Researcher: The target is an RNA-binding protein from the Terrabacteria group, possibly a single domain: MTSPTPQDVLIGTEGIRLGAFLKFAGVLDSGGDVKEAIIDGYVQVNGEIDRRRGRQLQVGDVVTFEGRSFRVQA

The starting binder is a nanobody, numbered sequentially rather than by an antibody scheme: QVQLQESGGGLVQAGSSLRLACAATGSTSNINIMGWYRQAPGKQRGMVAIINVGGIAYYADSVKGRFTISRDNAKNTVYLQMNSLKPEDTATYYCHASANVYVGGTWILQQYWGQGTQVTVSS

Folding the sequences together gives this model.
């Protein structure tokens, strides 16, 4: 069994908030779904559950949802 | 494999508007994100606005409400409408496009950059 590398998503050096990232990367289509997924503990940042929609992501951070991983890039 | 051509830059007075365009040509089928970055002398290149194929846009705080990004997927062209320009908007504006392809269990990020177009806003 092989694990793929995270899918890189180019944002910028200032990063992006977690909720906006999930919406922009196309992981979830609505703000309500994004908020619920995060608050209910379905989203990991760097392998740890993060329940804060406003968590500031930095370059190199990896977001995981439903077995898919996305990395913030600049 | 992908070429980006910017147009629409220039010298304008504060409060004016400009519209930038960037056309992508070549092997464009895998492009999923296009956008604009800018760099002023002595500063790092920064994101201005980016847009995905679904039309979801993300803006730097400094341009929200003044700039609008749009995308014509059929023409592989991205536009930046820049209203209420300020002297601090002065920079070289670079078009960017990225594609993600999945090869052998690995995601590969392909990035493409234009040559830049100068926007100068005088007070």
């Amino acid at each position: 069994m092989t694990s793929p590398t995270p899918q890189d998503v180019l944002i910028g050096t200032e990063g992006i908030r977690l909720g906006a990232f999930l919406k922009f990367a196309g992981v979830l289509d609505s703000g309500g779904d994004v908020k619920e997924a995060i608050i209910d503990g379905y989203v990991q940042v760097n392998g740890e559950i993060d329940r804060r929609r406003g968590r500031q992501l930095q370059v190199g951070d990896v977001v995981t949802f439903e077995g898919r991983s996305f990395r913030v890039q600049a | 494999q992908v070429q980006l051509q910017e147009s629409g830059g220039g010298l304008v007075q504060a409060g004016s508007s400009l519209r930038l365009a960037c056309a992508a040509t070549g092997s464009t089928s895998n492009i999923n994100i296009m956008g604009w970055y800018r760099q002023a002398p002595g500063k790092q290149r920064g994101m201005v606005a980016i847009i995905n194929v679904g039309g979801i846009a993300y803006y730097a705080d400094s341009v929200k409400g003044r700039f609008t990004i749009s995308r014509d997927n059929a023409k592989n062209t991205v536009y930046l409408q820049m209203n209420s320009l300020k002297p601090e908007d002065t920079a070289t504006y670079y078009c960017h496009a990225s594609a993600n392809v999945y090869v052998g269990g690995t995601w590969i990020l392909q990035q493409y950059w234009g040559q830049g177009t100068q926007v100068t806003v005088s007070s």

Where do they meet?

Modeller: The nanobody's CDR2 covers the target's helical Phe24 and loop residues Ile11 and Ile16, while CDR3 lies along the target strand from Gln7 to Leu10. All structures and outcomes here are computed, not measured.

Researcher: The first design mutates isoleucine 50 to leucine, tyrosine 58 to arginine and isoleucine 108 to leucine. Ile50 packs against target Ile11 and Phe24, Tyr58 against Ile16 and Ala20, and Ile108 has no steady partner. What happens to binding?

Modeller: Predicted binding strengthens, and all three carry forward. Arg58 hydrogen-bonds to target Thr13 and the Ile11 backbone while lying against Ile16 and Phe24. The leucines change little in their own contacts, so arginine may be responsible, though it is not isolated.

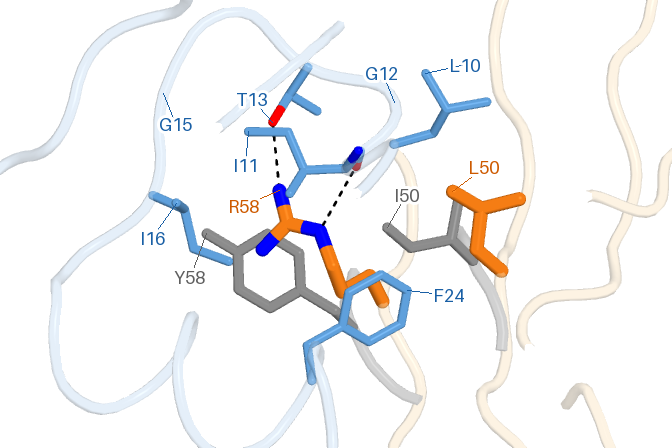
Tyrosine 58 to arginine and isoleucine 50 to leucine near target Ile11, Thr13 and Phe24, with old side chains gray, new ones orange and target residues blue. In every panel, a dashed line is a polar contact in that particular model; some don't hold up in repeat predictions, and the text doesn't count them.

Researcher: Rate asparagine 32 to serine with asparagine 52 to methionine. Asn32 grazes target Gln7; Asn52 touches Phe24 and hydrogen-bonds to the Lys23 and Phe24 backbone.

Modeller: They hurt badly in the prediction, leaving no reliable pose. Methionine's side chain cannot donate those bonds, which may matter in this arrangement.

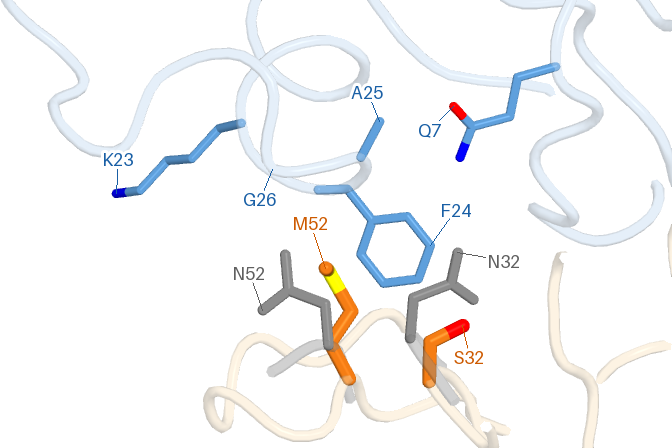
Asparagine 52 to methionine and asparagine 32 to serine near target Gln7, Lys23 and Phe24.

Researcher: Where does asparagine 52 to isoleucine alone stand, replacing that same hydrogen-bonding residue?

Modeller: Far behind the best design so far, with no dependable predicted placement. This pose seems to need Asn52's backbone bonds.

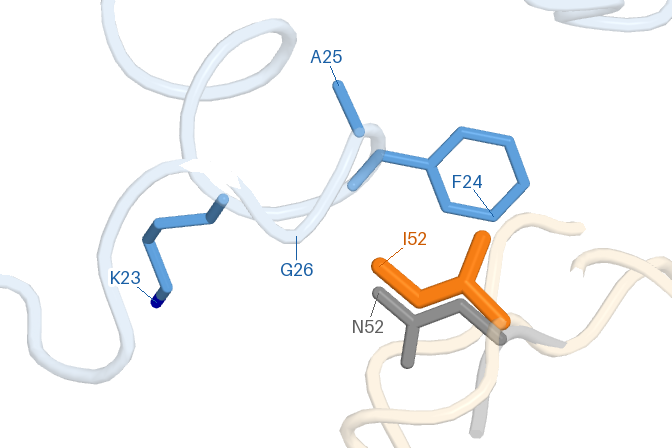
Asparagine 52 to isoleucine, laid onto the earlier pose beside target Lys23 and Phe24.

Researcher: How do isoleucine 56 to leucine, serine 98 to alanine and leucine 109 to glutamate affect the bound state? Ile56 contacts target Lys23 and Phe24, Ser98 brushes Leu10, and Leu109 rests on Asp8 and Leu10.

Modeller: It is predicted to be greatly destabilised, and the pose is uncertain. Glutamate might be repelled by target Asp8, but any of the three could contribute.

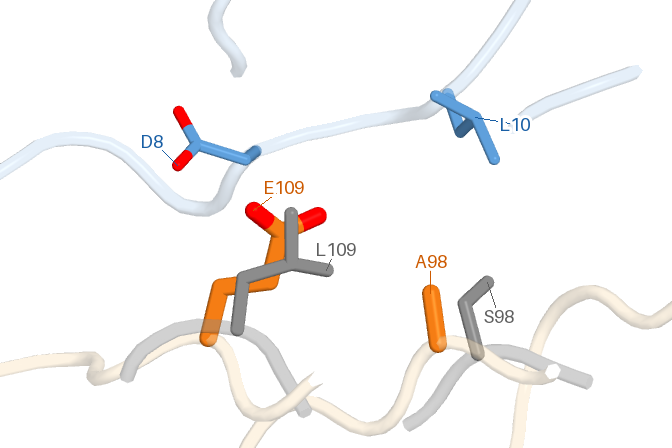
Leucine 109 to glutamate and serine 98 to alanine near target Asp8 and Leu10.

Researcher: Is affinity lost with valine 53 to arginine and isoleucine 56 to aspartate? Val53 has no steady contact; Ile56 lies on target Lys23 and Phe24.

Modeller: No, predicted affinity rises, and both are kept. Asp56 forms a salt bridge with target Lys23, a plausible cause, while Arg53 finds no steady partner. The pose shifts too: nanobody Asn32 and Tyr37 now bond to the backbone of target Ala25 and Ala74, respectively.

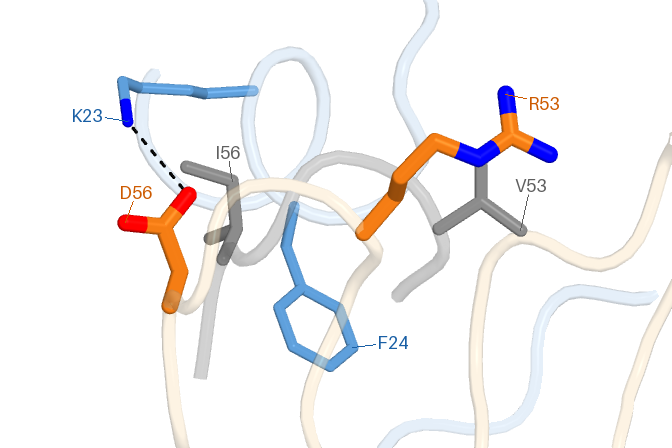
Isoleucine 56 to aspartate and valine 53 to arginine, with target Lys23 and Phe24.

Researcher: What does asparagine 52 to isoleucine do in this background? Asn52 still bonds to the target's Lys23 and Phe24 backbone.

Modeller: Predicted binding becomes stronger, making this the best design so far. Ile52 packs against both residues, and nanobody Asn32 now bonds to the Lys23 backbone. The shifted pose, with its salt bridge, probably makes Asn52's bonds dispensable, so the same mutation has the opposite effect.

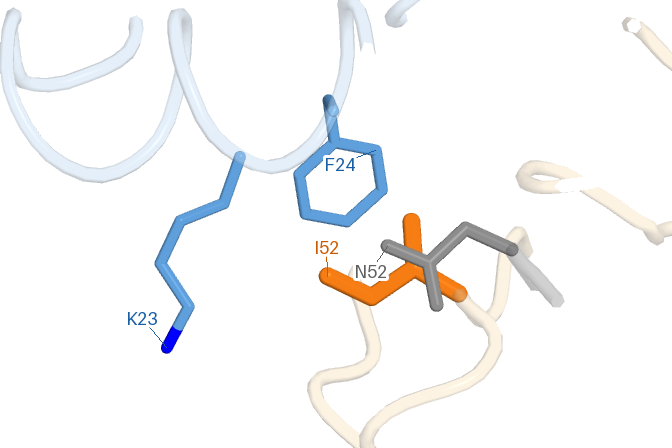
Asparagine 52 to isoleucine beside target Lys23 and Phe24.

Researcher: Do aspartate 56 to glycine and arginine 58 to histidine help or hurt? Asp56 pairs with target Lys23; Arg58 bonds to the backbone of Ile11, Glu14 and Gly15.

Modeller: They hurt severely, with no credible modelled pose. Glycine cannot form the salt bridge, and histidine is probably too short to span that loop.

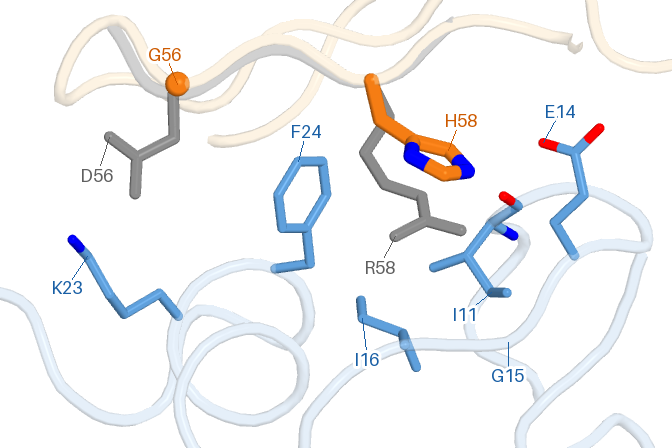
Arginine 58 to histidine and aspartate 56 to glycine, laid onto the earlier pose near target Ile11, Glu14, Gly15 and Lys23.

Researcher: Where does asparagine 100 to serine stand? Asn100 hydrogen-bonds to target Arg68 and the Ala25 backbone.

Modeller: About level in predicted binding, so Asn100 stays. Ser100 makes no lasting contact, suggesting those bonds add little, perhaps because water can replace them.

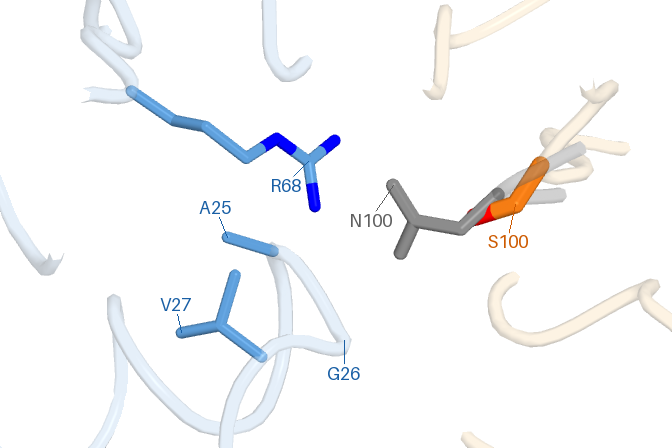
Asparagine 100 to serine near target Ala25 and Arg68.

Researcher: How does isoleucine 52 to serine affect the complex? Ile52 sits against target Lys23 and Phe24.

Modeller: The modelled complex is strongly destabilised. Ser52 touches only Phe24, and nanobody Asn32 trades its bonds to target Lys23 and Phe24 for one to Ala25. Serine probably fills too little space.

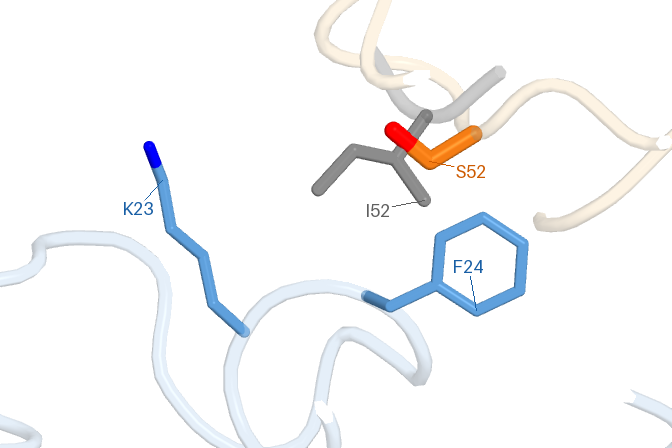
Isoleucine 52 to serine beside target Lys23 and Phe24.

Researcher: Does asparagine 32 to lysine cost affinity? Asn32 bonds to the target's Lys23 and Phe24 backbone and touches Gly26.

Modeller: Yes, a great deal of predicted affinity. Lys32 holds no steady contact, and nanobody Asn100 and Trp107 let go of target Arg68. A short amide apparently suits the exposed carbonyls at this helix end better than a long, flexible chain.

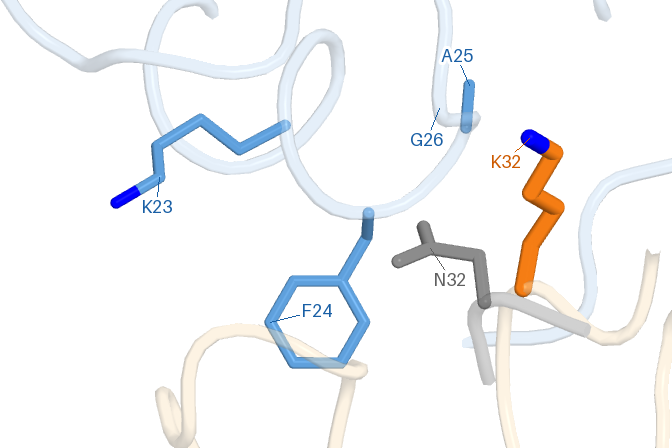
Asparagine 32 to lysine near target Lys23, Phe24 and Gly26.

Researcher: What follows from asparagine 32 to leucine, replacing the same bonding amide?

Modeller: Predicted binding weakens, though less than with lysine. Leu32 keeps the contact with target Gly26, but its backbone partners go unbonded, and nanobody Asn100 loses its bonds too. Similar size seems only a partial substitute for hydrogen bonding.

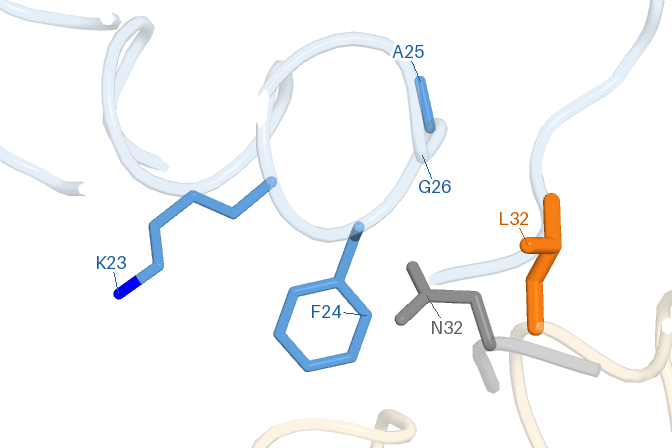
Asparagine 32 to leucine near target Lys23, Phe24 and Gly26.

Researcher: How do you rate leucine 108 to glutamate? Leu108 only skims target Gln7 and Arg68.

Modeller: Roughly neutral in the prediction, so leucine remains. Glu108 is just as peripheral and forms no salt bridge with Arg68.

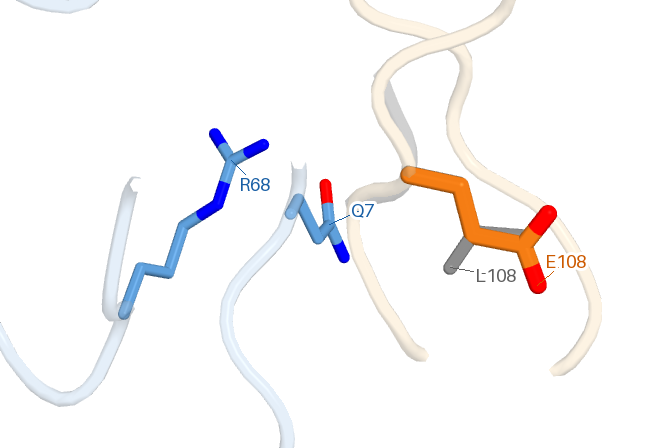
Leucine 108 to glutamate near target Gln7 and Arg68.

Researcher: Where does aspartate 56 to isoleucine with leucine 108 to proline stand? Asp56 pairs with target Lys23, while Leu108 hardly touches anything.

Modeller: Far behind in predicted binding. The pose is different, with Ile56 on target Leu10 and Ile11, and Pro108 on the target's Arg53. Losing the salt bridge may release the nanobody, though proline could also distort CDR3.

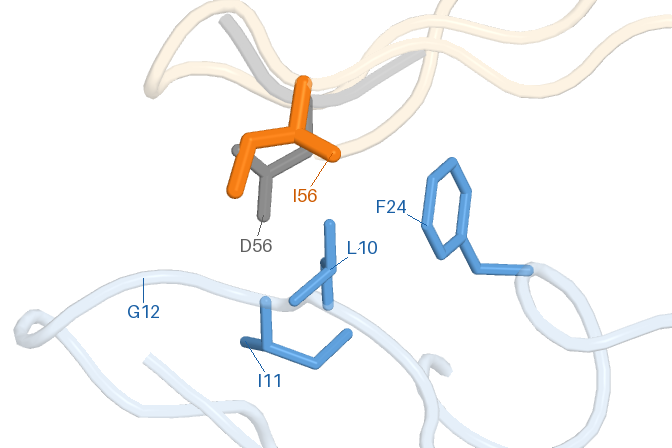
Aspartate 56 to isoleucine, with the old binder laid onto the new pose near target Leu10, Ile11 and Phe24.

Researcher: How does the bound state respond to leucine 50 to phenylalanine, isoleucine 52 to arginine and tyrosine 59 to histidine? Leu50 contacts target Ile11, Ile52 contacts Lys23 and Phe24, and Tyr59 grazes Glu14.

Modeller: It is predicted to be much less stable, with no trustworthy pose. Phenylalanine may crowd Ile11, and arginine may repel Lys23, but their effects cannot be separated.

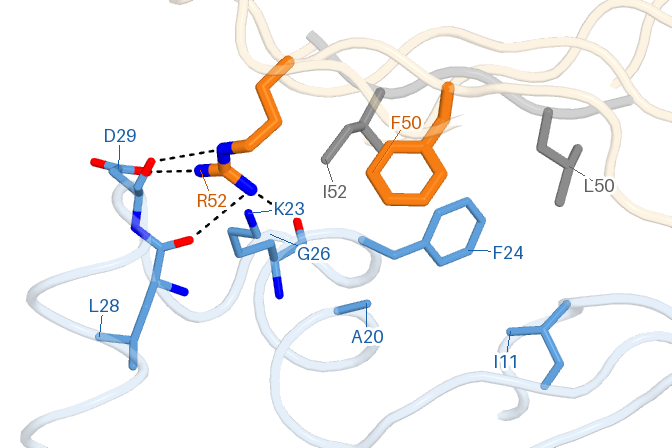
Isoleucine 52 to arginine and leucine 50 to phenylalanine near target Ile11, Lys23 and Phe24.

Researcher: Is affinity lost with isoleucine 52 to alanine and asparagine 100 to glutamine? Ile52 covers target Lys23 and Phe24; Asn100 bonds to Ala25 and Arg68.

Modeller: Yes, predicted affinity falls sharply. Ala52 reaches only Phe24, and Gln100 scarcely meets Arg68. Since serine is tolerated at 100 but not at 52, the smaller residue at 52 is the likelier cause.

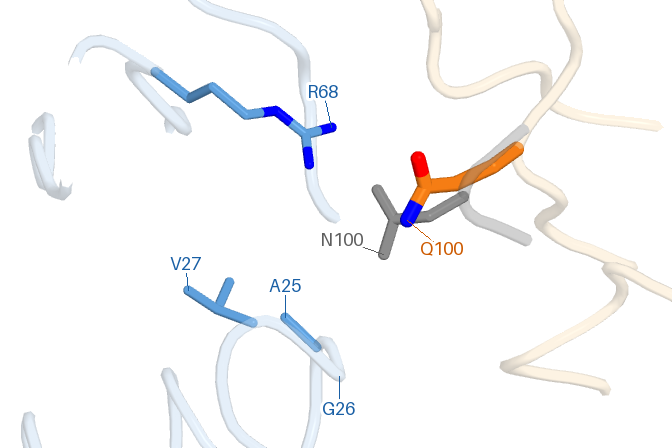
Asparagine 100 to glutamine near target Ala25 and Arg68.

Researcher: What does aspartate 56 to tyrosine do, replacing the partner of target Lys23?

Modeller: Predicted binding becomes far weaker. Tyr56 packs against target Lys23 and Phe24, but the salt bridge goes, as does nanobody Tyr37's bond to target Ala74. Packing apparently cannot replace the charge pair.

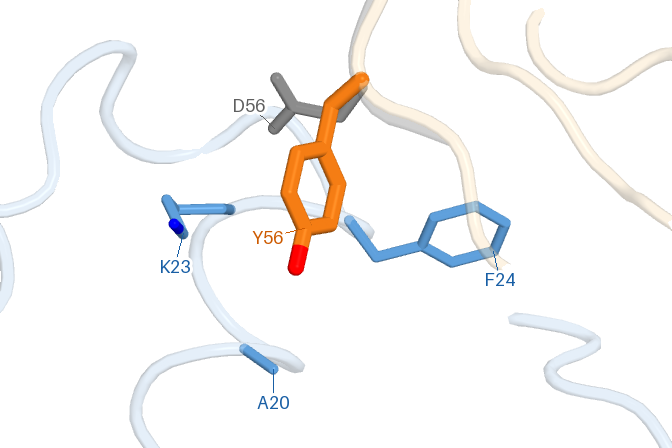
Aspartate 56 to tyrosine, with the old binder laid onto the new pose near target Ala20, Lys23 and Phe24.

Researcher: Which design is best overall?

Modeller: The one carrying Leu50, Ile52, Arg53, Asp56, Arg58 and Leu108. It has a confidently modelled interface and is predicted to bind far better than the start: QVQLQESGGGLVQAGSSLRLACAATGSTSNINIMGWYRQAPGKQRGMVALIIRGGDARYADSVKGRFTISRDNAKNTVYLQMNSLKPEDTATYYCHASANVYVGGTWLLQQYWGQGTQVTVSS

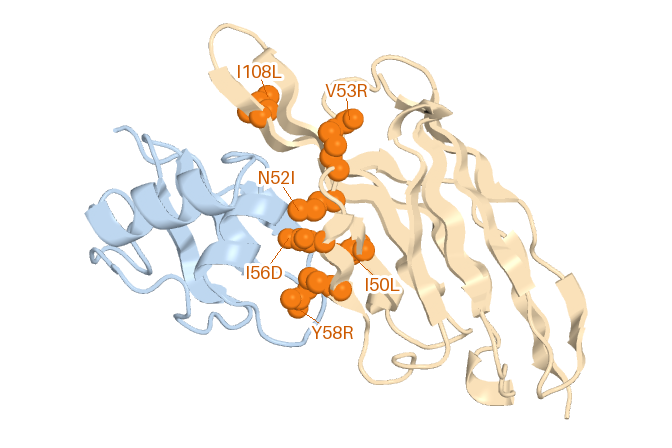
The final complex, with the target pale blue, the nanobody pale orange and side chains that differ from the start as orange spheres.

Researcher: What does this target want from a binder?

Modeller: The predictions favor a close fit around target Lys23 and Phe24: aspartate at nanobody position 56 for the salt bridge, asparagine at 32 for the backbone, and isoleucine at 52 for packing, though only once Arg53 and Asp56 are present. They also favor arginine at 58 along the target's Ile11 to Ile16 loop and an aliphatic residue at 50, although neither is tested alone. Position 100 tolerates serine, and 108 glutamate. They argue against removing the charge at 56, shrinking 52, or putting lysine or leucine at 32.